User: How can a binder grip a surface where acidic side chains, which favor water, lie beside exposed nonpolar ones? My target is the ferredoxin subunit of a non-heme iron oxygenase from Pseudomonadota.

Target sequence: MQKVSLFPTSELSENEVRLVEIDGYPPIAIYNLAGDFFATDDTCTHGNASMSEGDIDGDEIYCPFHMGAFDIRTGEATVPPCVTPLKTYQTEVVDQMVSIFLEKA

Starting minibinder: SLEALDAEIARLEGKLADLDEEIAEFVRDTLARLRDARERGELDLDDVIEFERKLARMGRIKAKTQRLLAEAEARRAREQ

Co-folded model of the target and the binder:
Amino acid sequence: MQKVSLFPTSELSENEVRLVEIDGYPPIAIYNLAGDFFATDDTCTHGNASMSEGDIDGDEIYCPFHMGAFDIRTGEATVPPCVTPLKTYQTEVVDQMVSIFLEKA
Amino acid sequence: SLEALDAEIARLEGKLADLDEEIAEFVRDTLARLRDARERGELDLDDVIEFERKLARMGRIKAKTQRLLAEAEARRAREQ
């Protein structure tokens, strides 16, 4: 595992999602839920839609196509037509900097 | 590159067109269903609330997509 610094917590407001691109890895979506930060793959498992272009409603992220959804904390599919979970990543906030843990490329 | 920005703009424009079609279809189909339920004396307030909630969600996704398109267009103009 390697730790990658992403951005200060001030750069992602509560109830917002943003895309990060890290060389050698698939696109990743970062979420702020009430001051806690979470991460999943950005590509929806149902179709080629970007989760960062979707909508957060409570603890769920809605895919912009066909309004399926996933639990942001666990990646589990919660609303059809989504079925296959999103991969999740461990995150950390230290000194107001959001970081992510990635398998070494 | 200008080619990558043009592709992103086209993608976002296509997404907006698809969202407009989805919203129109959703509104048309759901209003027909709710009307039929009302005529049968079977209209459930929870269904009306769910309709409004889903419509608002689609609206938020559309608004976000419009912002992304505006940002891509601004980047394109700066790089000409």

Expert: It has to cover the nonpolar groups while leaving the charges solvated or paired. Here, binder helix 2 lies against target Glu53, Asp55 and Asp57 and the neighboring Tyr62, Pro64 and Met67, while helix 1 reaches Glu53 and Pro64. All structures and binding outcomes here are computed, with nothing measured.

User: What does L19R+I61K do to the binder?

Expert: Leu19 grazes target Pro64, and Ile61 sits against target Gly54, Asp55, Pro64 and Met67. The mutant scores far below the start, which remains our template, the best design so far. No reliable pose emerges, plausibly because charges replace nonpolar packing.

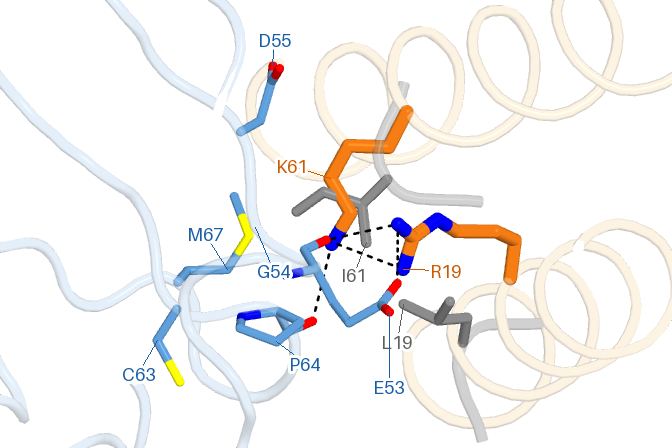
I61K and L19R near target Asp55, Pro64 and Met67, with old side chains gray, new ones orange and target residues blue. In every panel, a dashed line is a polar contact in that particular model; the text follows the consensus of the predictions, so the two can differ.

User: And L19K+R53I?

Expert: Besides changing Leu19, this replaces Arg53, which forms a salt bridge with target Asp57. It is predicted to be very damaging. The binder finds no convincing position; the lost bridge or the charge at 19 could be responsible.

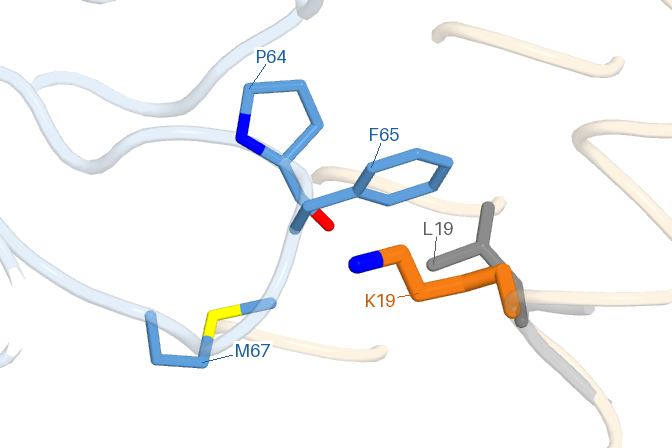
L19K overlaid on the template's pose, near target Pro64, Phe65 and Met67.

User: What about D18M+R53K?

Expert: Asp18 has no lasting contact, while Arg53 pairs with target Asp57. The mutations are predicted to be tolerated, without gain, so the template stays. Lys53 loses the bridge, but Met18 meets target Phe65 and binder Arg57 pairs with target Asp55, perhaps compensating.

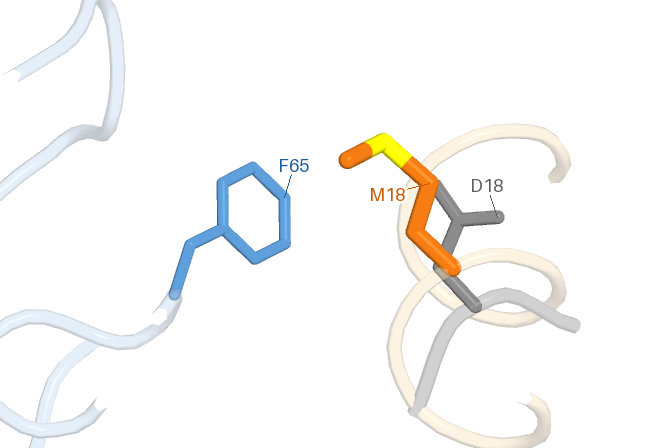
D18M beside target Phe65.

User: How does R57S+M58E+R60K fare?

Expert: Arg57 lies against target Asp55, Tyr62 and Met67 and bridges to Asp57. Binder Met58 touches target Met67, and Arg60 pairs with target Asp55. The modelled interaction gets much weaker, with no dependable pose. Serine probably lacks the reach, and glutamate suits an acidic surface poorly.

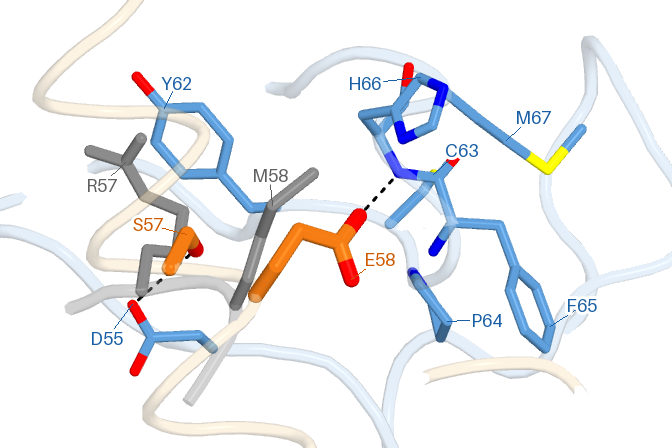
R57S and M58E near target Asp55, Tyr62 and Met67.

User: What happens with K15I+D18E+R60L?

Expert: Lys15 pairs with target Glu53 and touches Pro64; binder Asp18 is free, and Arg60 pairs with target Asp55. This comes out far behind in the prediction. Its placement is uncertain, possibly because the acids lose positive partners.

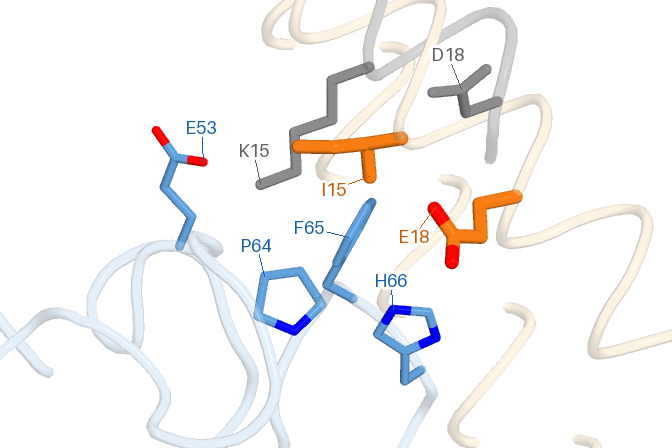
K15I and D18E near target Glu53, Pro64 and Phe65.

User: And R11M+K15F+R53L?

Expert: Arg11 and Lys15 both pair with target Glu53, and Arg53 with target Asp57. The combination is predicted to weaken binding greatly. No clear pose forms, which may reflect the lost charge pairing.

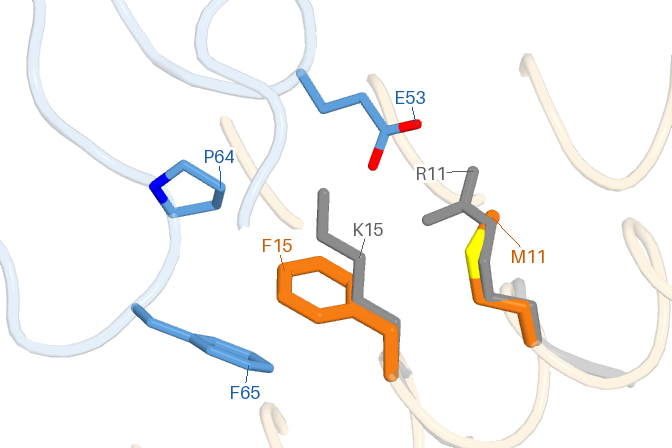
K15F and R11M overlaid on the template's pose, near target Glu53, Pro64 and Phe65.

User: What does K15L+E22M do?

Expert: Lys15 contacts target Glu53 and Pro64, while Glu22 only brushes target Pro64 and His66. The mutant scores above the template and replaces it. Leu15 now rests on target Phe65, and Met22 on target Met67. Covering these nonpolar groups probably outweighs the lost bridge, though neither mutation can be credited alone.

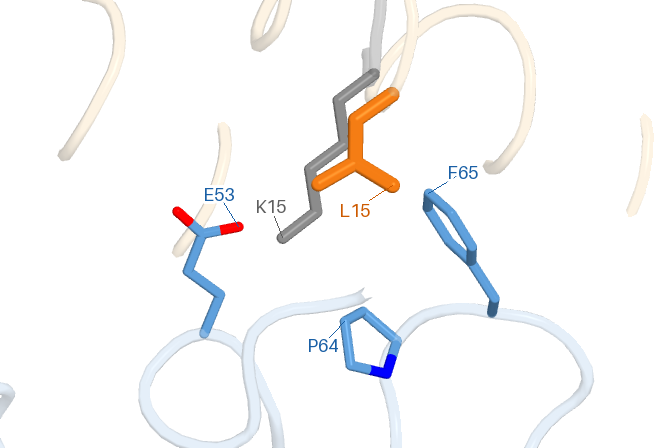
K15L near target Glu53, Pro64 and Phe65.

User: From there, what about R11W+I61L?

Expert: Arg11 pairs with target Glu53, and Ile61 nestles among target Gly54, Asp55, Pro64 and Met67. The pair is predicted to be severely damaging, leaving no trustworthy pose. Tryptophan cannot replace the charge, and leucine's different branching may fit poorly.

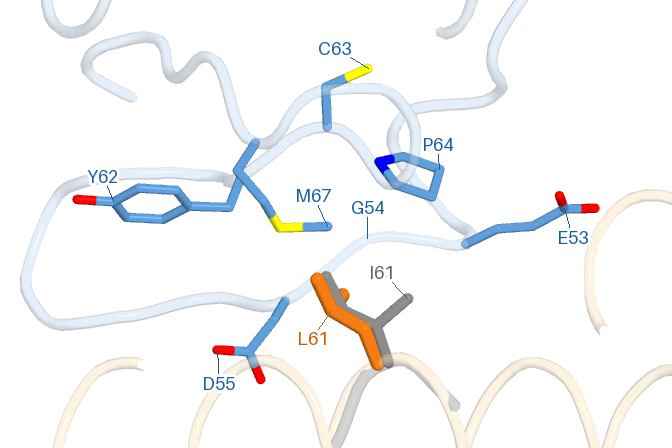
I61L overlaid on the template's pose, near target Gly54, Asp55, Pro64 and Met67.

User: And L15I+R57N+R60Q?

Expert: Leu15 touches target Phe65, while the arginines engage target Asp55, Asp57 and Tyr62. This mutant scores far below the template and cannot be placed reliably. Shorter, neutral amides cannot form salt bridges, a likely cause.

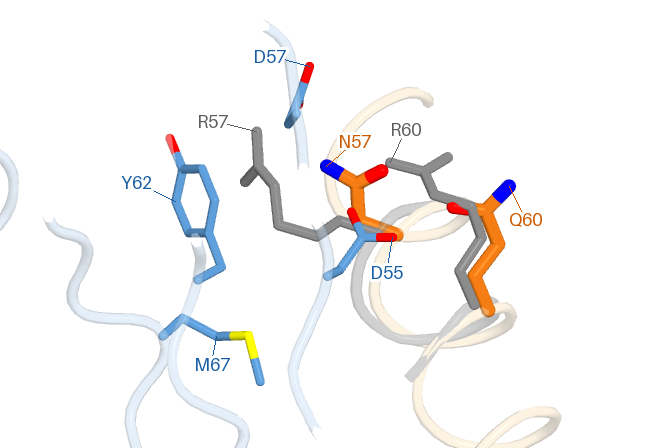
R57N and R60Q overlaid on the template's pose, near target Asp55, Asp57 and Tyr62.

User: How about G14Q+A56K+L68R?

Expert: Of these, only Leu68 has a steady contact, against target Glu53. The modelled interaction gets weaker. Arg68 bridges to that glutamate, while Gln14 and Lys56 stay free. Binder Asp18, Leu19 and Met22 gain contact with target Phe65, but Met22 leaves target Met67 and Arg60 loses its packing against target Asp55. That rearrangement may cost more than the bridge provides.

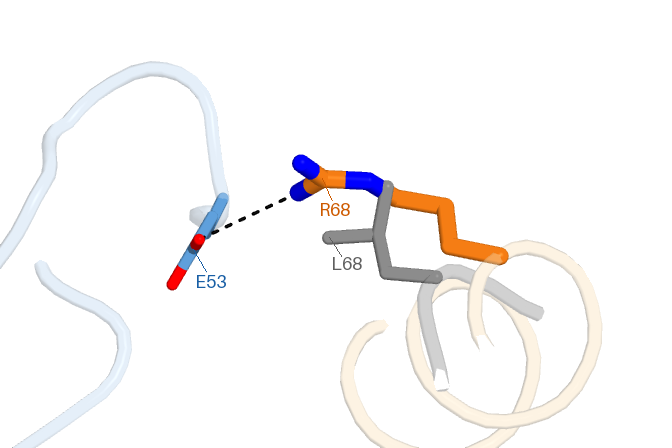
L68R beside target Glu53.

User: What about G14Q+E21A?

Expert: Neither Gly14 nor Glu21 holds onto the target. The mutant comes out about level in the prediction and is not kept. The new residues make no steady contact either, which suggests Gln14 is not the previous mutant's problem.

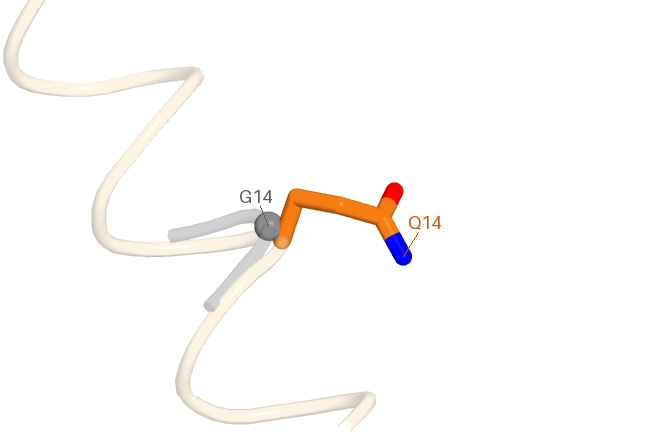
G14Q, with no target residue near enough to draw.

User: And R11E+L12F+L19P?

Expert: Arg11 pairs with target Glu53, which Leu12 skims, and Leu19 grazes target Pro64 and Met67. These mutations are predicted to weaken binding sharply, and no definite pose remains. Glu11 could repel target Glu53, and proline probably disrupts helix 1.

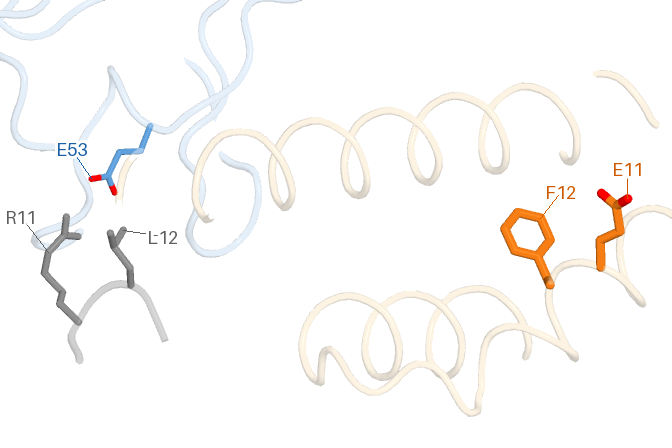
R11E and L12F overlaid on the template's pose, near target Glu53.

User: What comes of L19M+R57A+L68Q?

Expert: Leu19 lies at the interface's edge, Arg57 engages target Asp55, Asp57 and Tyr62, and Leu68 touches target Glu53. The mutant comes out far behind in the prediction, without a settled pose. Losing Arg57's reach and charge is a plausible cause, though not an isolated one.

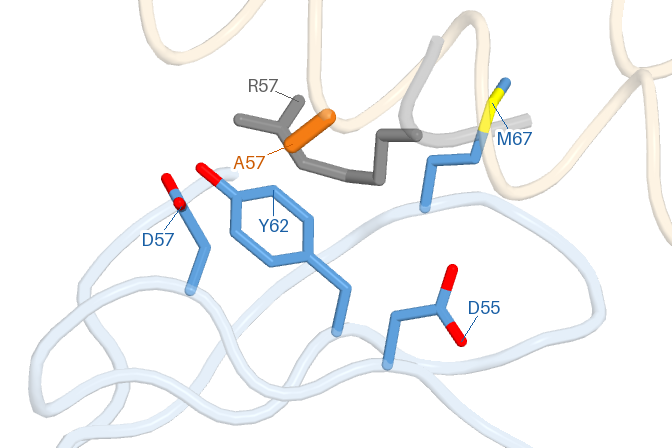
R57A near target Asp55, Asp57, Tyr62 and Met67.

User: And L2I+F51Y+K54Q?

Expert: Leu2, Phe51 and Lys54 all lack steady target contacts. The set is predicted to be advantageous and becomes the template. Gln54 meets target Met67, and binder Arg57 gains packing against target Asp57 and Met67. Ile2 and Tyr51 remain out of contact. Neutral glutamine may sit better beside methionine, but the other mutations could help indirectly.

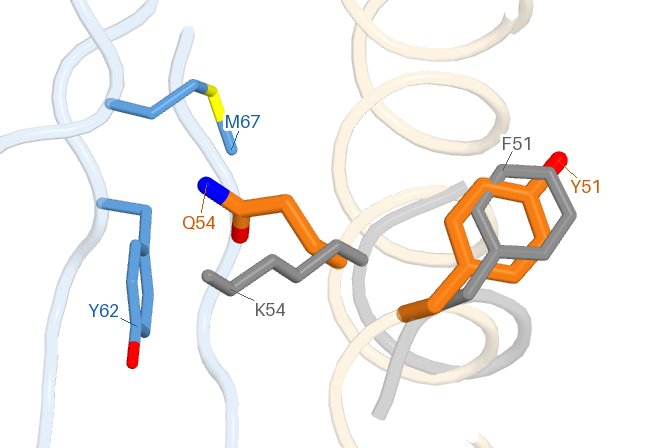
K54Q and F51Y with target Tyr62 and Met67.

User: What does L31G+M58I do?

Expert: Leu31 has no lasting target contact, and Met58 leans on target Met67. This is predicted to strengthen binding, so both mutations join the template. Ile58 touches the same methionine and Gly31 stays out of contact, so the contacts do not explain the gain.

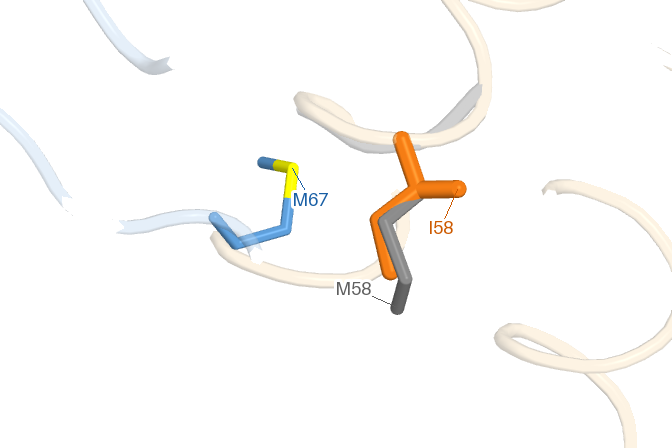
M58I beside target Met67.

User: How does R57K+I61L fare?

Expert: Arg57 now bridges to target Asp57, hydrogen-bonds to Tyr62 and touches Met67; binder Ile61 covers target Gly54, Asp55, Pro64 and Met67. The modelled interaction gets far weaker, with no credible pose. Charge and nonpolar character are preserved, so shape or hydrogen bonding probably matters. Both mutants carrying I61L fare badly, but neither isolates it.

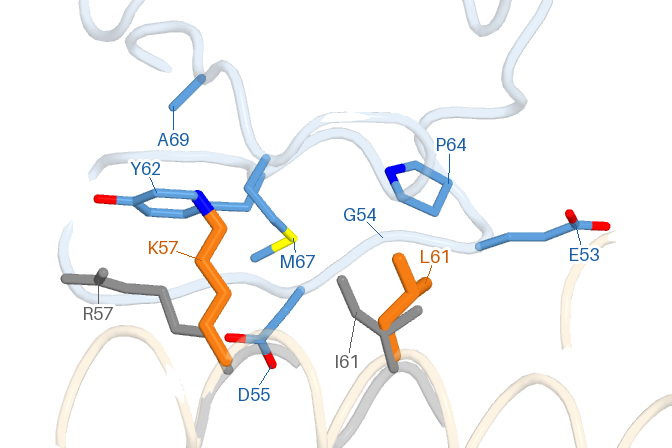
I61L and R57K overlaid on the template's pose, near target Asp55, Tyr62, Pro64 and Met67.

User: And R11K+I58Y?

Expert: Arg11 pairs with target Glu53, and Ile58 touches target Met67. The mutant scores far below the template. Both replacements keep those partners, while binder Leu15 gains target Pro64 and Arg60 bridges to target Asp57. However, binder Met22 loses target Met67, and Arg57 loses packing against target Asp57. Bulky tyrosine may displace its neighbors, although Lys11 could contribute.

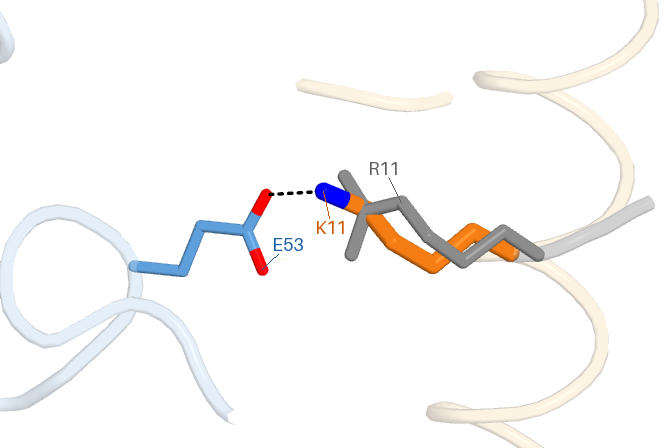
R11K beside target Glu53.

User: Which design is best overall?

Expert: The one carrying L2I+K15L+E22M+L31G+F51Y+K54Q+M58I scores far above the start, with a confidently predicted interface.

Its sequence: SIEALDAEIARLEGLLADLDEMIAEFVRDTGARLRDARERGELDLDDVIEYERQLARIGRIKAKTQRLLAEAEARRAREQ

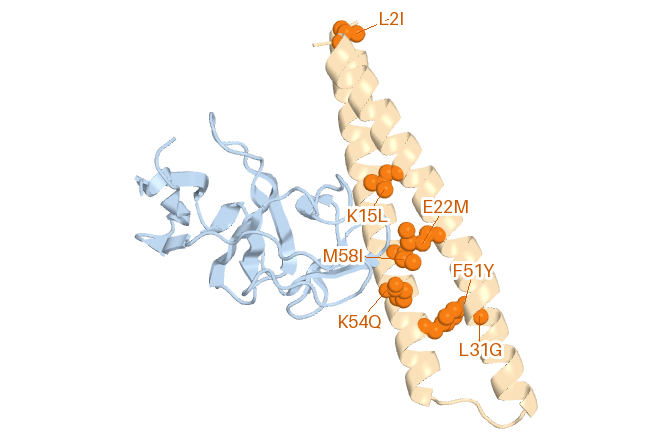
The final complex, with the target pale blue, the binder pale orange and side chains that differ from the start as orange spheres.

User: What does this target want from a binder?

Expert: The predictions favor nonpolar packing flanked by long, positive side chains. Binder Arg11, Arg60 and Arg57 pair with target Glu53, Asp55 and Asp57, respectively, and Arg57 also engages target Tyr62 and Met67. Binder Arg53's bridge appears more expendable. Binder Lys64, never varied, hydrogen-bonds to the backbone of target Ser52 and Gly54, and joins binder Leu68 against target Glu53.

For packing, they favor Ile61 against target Gly54, Asp55, Pro64 and Met67, Leu15 on target Phe65, and uncharged Met22, Gln54 and Ile58 around target Met67.

They argue against replacing binder Arg11, Arg57, Arg60 or Ile61, even with similar residues, and against charge or proline at 19 and glutamate or tyrosine at 58. Because these mutations all come in combinations, each single-position preference remains an inference.